# Tuning a nanobody against a DUF4242 protein

The target, a DUF4242 domain-containing protein from Pseudomonadota: MPQYMVERHLPGITPEQLTAAASRAKQVTAKLTNEGKPVRYLRSTFVPSEEKCFCLFEAPSAERVREANVLAEIPLLRITEVAHIAADDLA

The starting binder, a 122-residue nanobody: QVQLQESGGGLVQPGGSLTLSCAASGYTIEYYAMGWFRQAPGKENEGVAAIYTETGRTTYADSVKGRFTISRDNAKDTVYLRMNSLKPEDTAIYYCASGLFLTLDPSEYRYWGQGTQVTVSS

Predicted starting complex, target first:
């Protein structure tokens, strides 16, 4: 399945709020998947200096990721299809 | 600089109506949650109503459900609280606040206005 990056601006977020939001994203995506709507929360990268979070999802479409985000109710600026290059995949 | 400014408070008779406004500057409310909170003398700050401004989903304290309506105008960065069937126990300083998530827990809100007084008495 394609991967999507969700960009979020989260001014003033605390570590506790960040963990709770991540847990909610995990729960919502697991629930949708169990209901036959595949979407998987992979990880988040938080940038403290900009108060931004970049959250990675695997889903058949951006619309599925948006559906998960509506249920999770986490601030969202944009959703972008992405591809990754990992060092472990290189010679 | 984020600023929240409440307006519309005042003195009203029991059973009356009042609409509060909260104008945000330096802040785009559309991506976040907005809430109304109140504090009566000698009482703790309590959540009254909150709205997730992108979708318009709302939550209300049981004590105001059916009487109060929170709404937003994202183009004006403004949130409203329409209060109907007002009771003496609604007397309080009302605060507008902004945070990241839809909740009535005041500890989850980062930006706060200065408050506007609502007094319900005969």
């Amino acid at each position: 399945m394609p991967q999507y990056m969700v960009e979020r601006h989260l001014p003033g977020i605390t570590p506790e709020q960040l963990t709770a939001a991540a847990s909610r994203a995990k729960q919502v995506t697991a629930k949708l998947t169990n209901e036959g709507k595949p979407v998987r929360y992979l990880r988040s990268t938080f940038v403290p200096s900009e108060e931004k979070c970049f959250c990675l999802f695997e889903a058949p479409s951006a619309e599925r990721v948006r559906e998960a985000n509506v249920l999770a109710e986490i601030p969202l600026l944009r959703i972008t299809e992405v591809a990754h290059i990992a060092a472990d995949d290189l010679a | 600089q984020v600023q929240l400014q409440e307006s519309g408070g005042g003195l009203v008779q029991p059973g009356g109506s009042l609409t509060l406004s909260c104008a945000a500057s330096g802040y785009t409310i559309e991506y976040y949650a907005m809430g109304w909170f109140r504090q009566a003398p000698g009482k703790e700050n309590e959540g009254v109503a909150a709205i997730y401004t992108e979708t318009g989903r709302t939550t209300y304290a049981d004590s105001v459900k059916g009487r109060f309506t929170i709404s937003r105008d994202n183009a004006k960065d403004t949130v409203y609280l329409r209060m109907n069937s007002l009771k003496p126990e609604d007397t309080a300083i009302y605060y507008c606040a902004s945070g990241l998530f839809l909740t009535l827990d005041p500890s989850e809100y980062r930006y706060w206005g200065q408050g506007t007084q609502v007094t319900v008495s005969s």

The site consists of two target loops, around P11 and P75, and their neighbouring helices and strands. The binder's CDR1 tyrosines, Y31 and Y32, meet target L77 and H9, its CDR2 faces target E73, and its CDR3 lies across target I13, Q17 and P75. Numbering is sequential along each chain, with no antibody scheme applied.

All structures and binding effects here are computed, not observed. Each candidate adds substitutions to the parent, the best design so far.

## Candidate 1

For F101→I with R110→I, the model expects binding to fall sharply. The parent's F101 packs against target I13, Q17, A21, I74 and P75, while R110 forms a salt bridge with target E51. Isoleucine offers neither a broad ring nor a charge, and no reliable pose emerges.

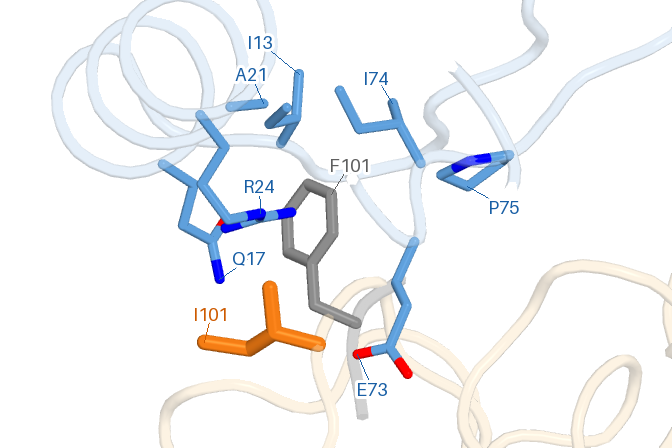
F101→I, with the old side chain gray, the new one orange, and target residues including I13, A21 and P75 blue. Dashes in these pictures mark polar contacts in a single prediction; only those that persist from model to model count as bonds in the text.

## Candidate 2

Introducing R57→K, F101→N and R110→K greatly lowers predicted affinity, and the docking becomes uncertain. The lysines preserve charge, but asparagine puts a small amide against a mostly nonpolar patch. That is a plausible cause, though it is not tested alone.

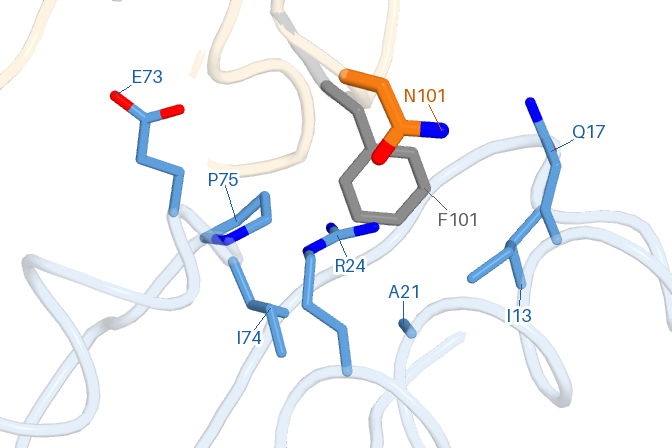
F101→N overlaid on the parent's pose, near target I13, A21 and P75.

## Candidate 3

Y31→L, Y52→D and R110→E bring a large predicted loss in complex formation, with no convincing pose. Y31 had packed on target L77, Y52 had sat against target E73, and R110 had paired with target E51. The new acids may be repelled by those glutamates.

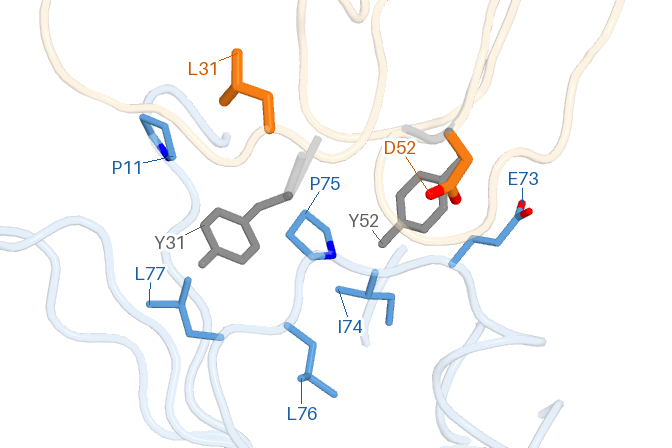
Y31→L and Y52→D overlaid on the parent's pose, near target E73, I74 and L77.

## Candidate 4

For Y52→F, E54→A and R110→H, the model expects binding to rise. F52 still packs on target E73 but lacks the hydroxyl that bonded to the I74 backbone. E54 only grazed target R66, whereas A54 rests on target V70. H110 trades the E51 salt bridge for a hydrogen bond to the target's P11 backbone.

Binder Y31 also leaves target L77, packing on P75 and L76 and hydrogen bonding to R66, while binder Y32 loses some contact with target H9 and P11. The gain may reflect this resettling, and no single substitution can claim it. This becomes the parent.

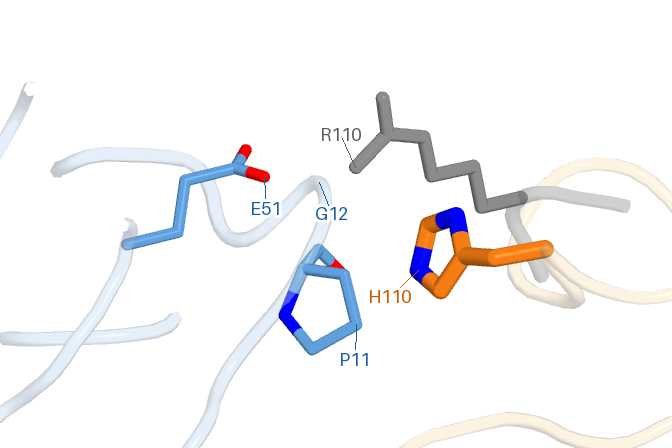
R110→H beside target P11, G12 and E51.

## Candidate 5

Introducing T55→I and R57→P is predicted to weaken affinity severely, leaving no dependable pose. In the parent, T55 hydrogen bonds to target E73 and R57 forms a salt bridge with it. Neither replacement can do that, and proline may also distort CDR2.

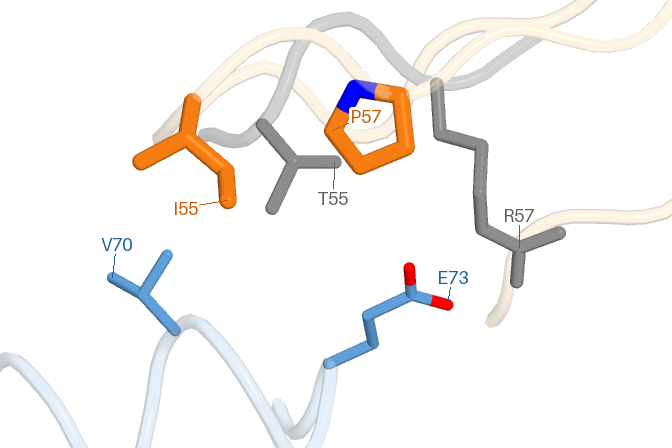
T55→I and R57→P near target V70 and E73.

## Candidate 6

The computed consequence of R57→K with L100→I is a loss, and the binder's placement is uncertain. L100 had packed on target L10, P11, I13 and P75. Both swaps are conservative, so shape may matter: isoleucine branches nearer the backbone, and lysine lacks arginine's broad charged tip.

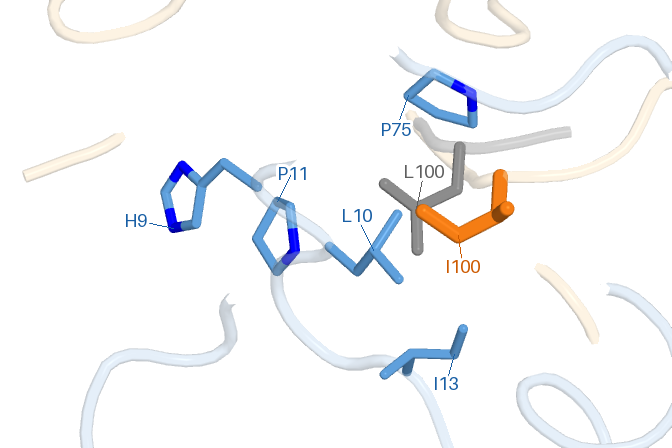
L100→I among target L10, P11, I13 and P75.

## Candidate 7

For F52→S with L100→M, the model expects binding to drop steeply and finds no firm pose. Serine removes the ring lying against target E73, while methionine puts a longer, floppier chain between the target's loops. Either could be responsible.

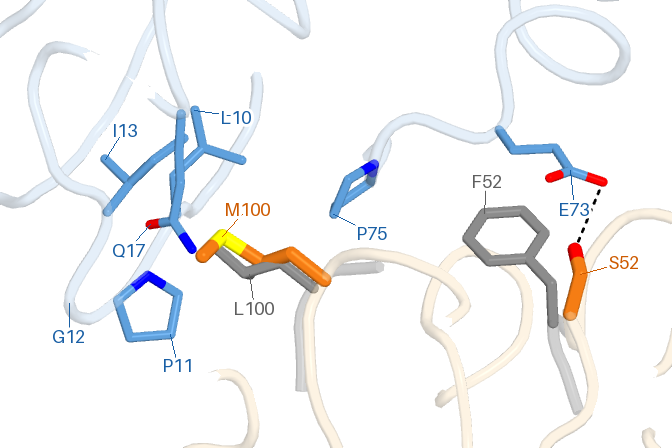
L100→M and F52→S near target P11, I13, E73 and P75.

## Candidate 8

Introducing Y31→K, F52→Y and L100→R cuts predicted affinity heavily, with no trustworthy pose. Tyrosine at 52 docked in the starting design, so the new charges are likelier culprits. K31 replaces a hydrogen-bond partner of target R66 with a like charge, and R100 brings charge to a nonpolar spot.

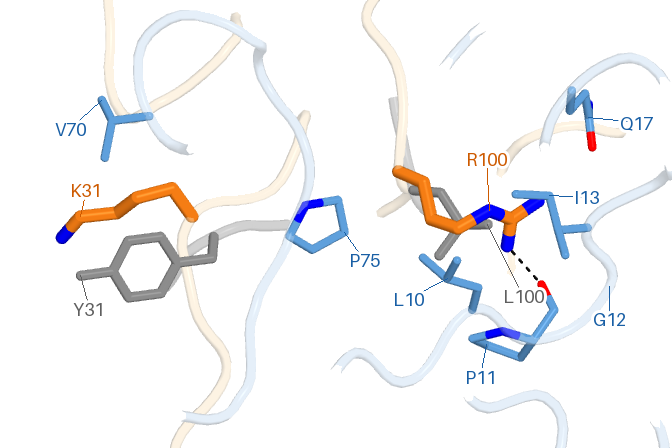
L100→R and Y31→K near target P11, I13, V70 and P75.

## Candidate 9

L100→N yields a predicted gain in complex formation. Asparagine keeps leucine's packing on target L10 and P75, gives up I13, and hydrogen bonds to the P11 backbone, while binder H110 loses its own bond there and its contact with target G12. A compact amide seems well suited to this exposed stretch of backbone. N100 is carried forward.

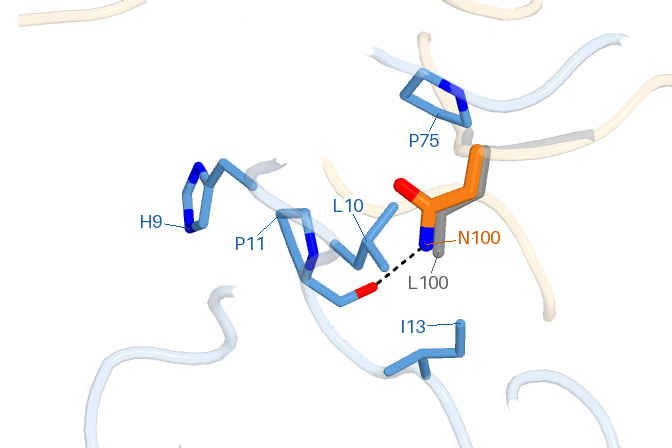
L100→N among target L10, P11, I13 and P75.

## Candidate 10

For D105→R, the model expects binding to hold about level. Neither side chain makes lasting contact with the target, which may be why reversing the charge matters so little. The parent keeps D105.

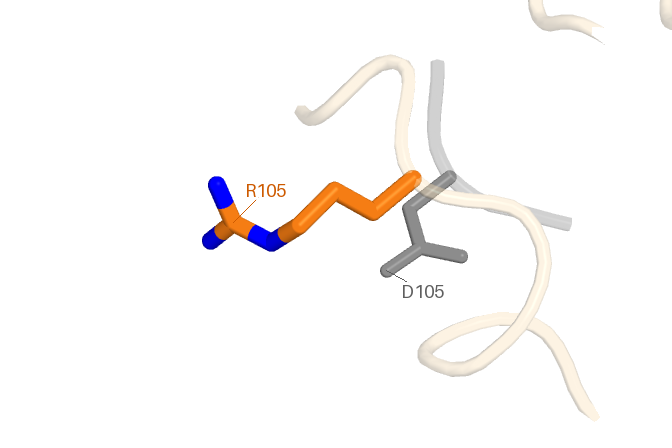
D105→R, with no target residue close enough to show.

## Candidate 11

Introducing Y32→H, N100→K and F101→L lowers predicted affinity drastically, and no pose is convincing. Y32 and N100 had bonded to the target backbone at H9 and P11, and both, like F101, had packed on target P75. The replacements probably disturb that close fit.

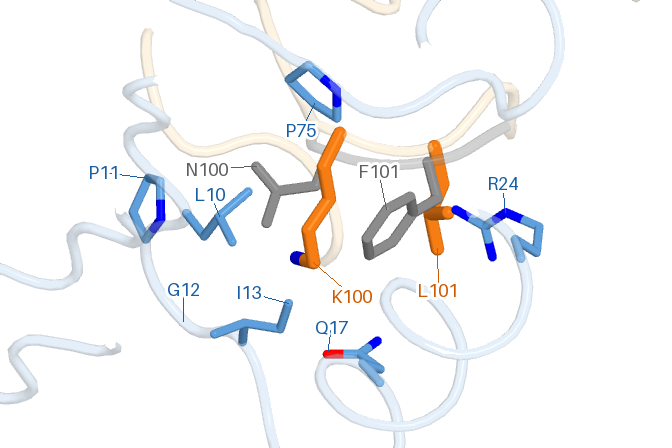
N100→K and F101→L near target P11, I13, Q17 and P75.

## Candidate 12

Y32→T, T55→V and H110→Y amount to a predicted loss. T32 no longer reaches target H9 or P75, and binder N100 also comes off P75. V55 still packs on target V70 and E73 but has no hydroxyl to bond with E73, while Y110 touches target P11 as histidine did. The missing hydrogen bonds are a likely cost.

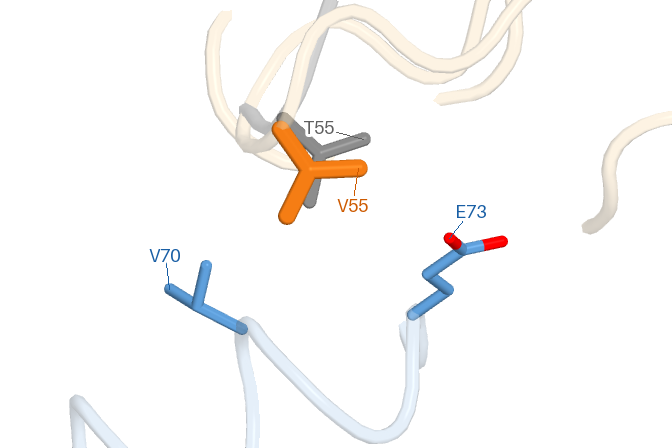
T55→V beside target V70 and E73.

## Candidate 13

For T53→S with D105→R, the model expects binding to rise. Neither position touches the target consistently, before or after, so the contacts do not explain it. D105→R alone was about neutral, which points to S53 or the combination. Both enter the parent.

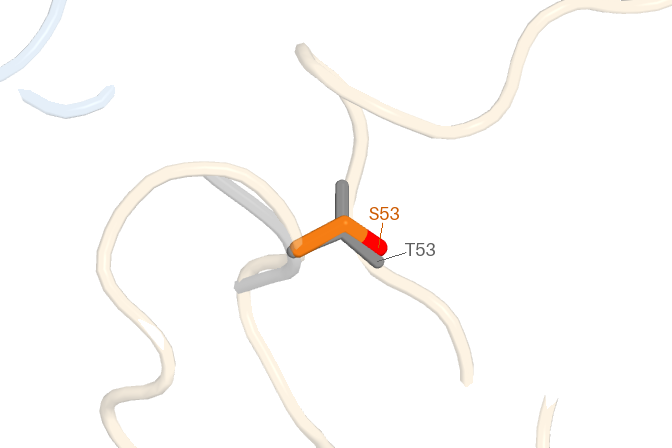
T53→S, with no target residue close enough to show.

## Candidate 14

Introducing Y32→P, T55→Y and R57→Y sharply reduces predicted affinity and leaves the docking unresolved. Proline cannot reproduce Y32's bond to the target's H9 backbone. The new tyrosines remove the salt bridge to target E73 and may crowd the surface around V70.

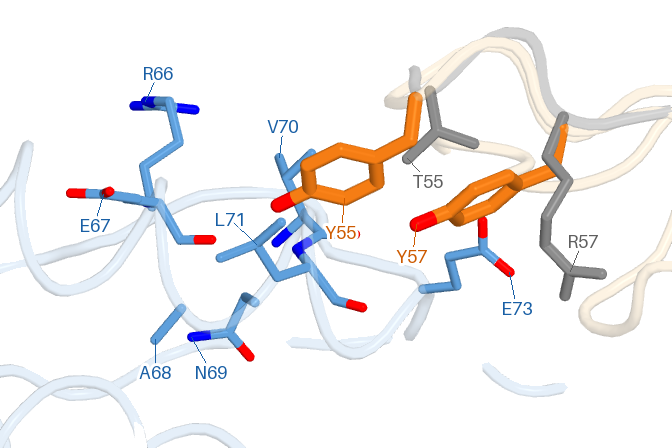
T55→Y and R57→Y overlaid on the parent's pose, near target R66, V70 and E73.

## Candidate 15

The modelled consequence of F52→W, F101→W and Y111→V is a large loss. W52 extends its packing from target E73 to I74 and P75, but W101 touches target I13 and Q17 and loses A21, I74 and P75. V111 lets go of target P11. Binder Y32 also loses its bond to target H9, and binder T55 its packing on target V70, suggesting that the larger rings unseat their neighbours.

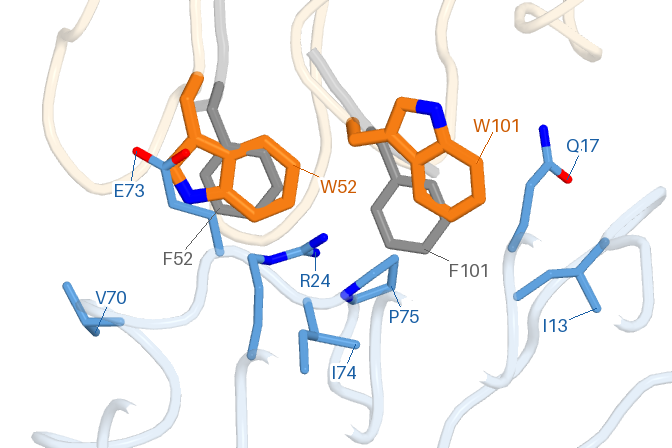
F101→W and F52→W near target I13, Q17, E73 and P75.

## Candidate 16

For R57→L with N100→I, the model expects binding to fall a long way, with no reliable pose. These nonpolar side chains can supply neither the salt bridge to target E73 nor the hydrogen bond to the target's P11 backbone, which probably accounts for the drop.

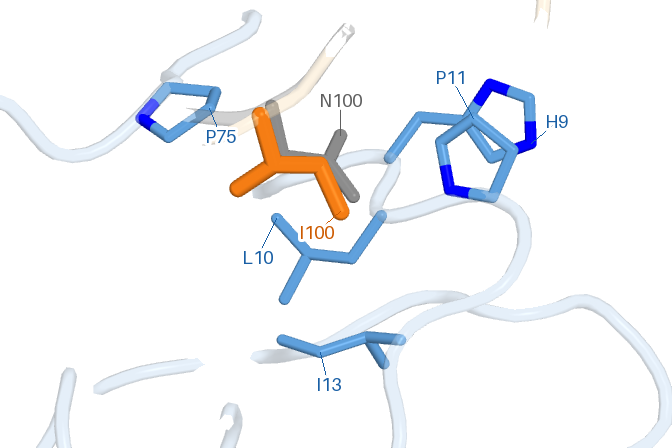
N100→I among target L10, P11, I13 and P75.

## The final design

Candidate 13 is the best overall, predicted to bind far better than the start. It carries Y52→F, T53→S, E54→A, L100→N, D105→R and R110→H, and its interface is confidently modelled.

Its sequence: QVQLQESGGGLVQPGGSLTLSCAASGYTIEYYAMGWFRQAPGKENEGVAAIFSATGRTTYADSVKGRFTISRDNAKDTVYLRMNSLKPEDTAIYYCASGNFLTLRPSEYHYWGQGTQVTVSS

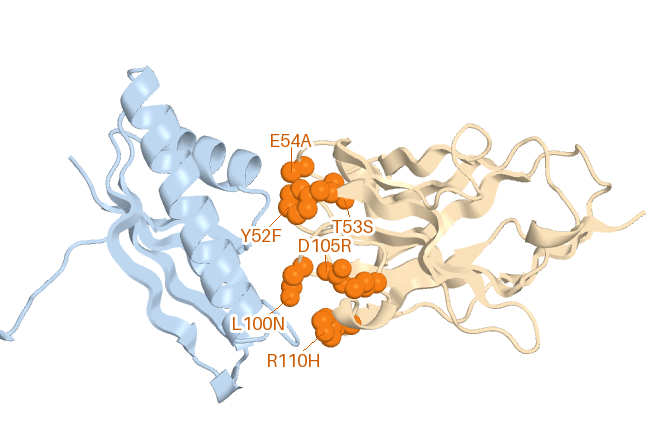
The final complex, with the target pale blue, the binder pale orange and the substituted side chains as orange spheres.

## What this target wants

The predictions favor aromatic residues around target P75: binder Y31, which also bonds to target R66, Y32, which bonds to the target's H9 backbone, and F101, which spreads over target I13, A21 and I74. In CDR2 they favor F52, the T55 hydroxyl and the R57 charge against target E73, with a small A54 on target V70.

At the target's P11 loop, the clearest preference is a compact amide, binder N100. In the final model binder H110 also bonds to that backbone, Y111 packs on P11, and E108 hydrogen bonds to target Q17.

The predictions argue against resizing F101, putting long or charged side chains at binder position 100, and removing the polar partners of target E73. These warnings come from combined substitutions, so the blame on any one position remains an inference.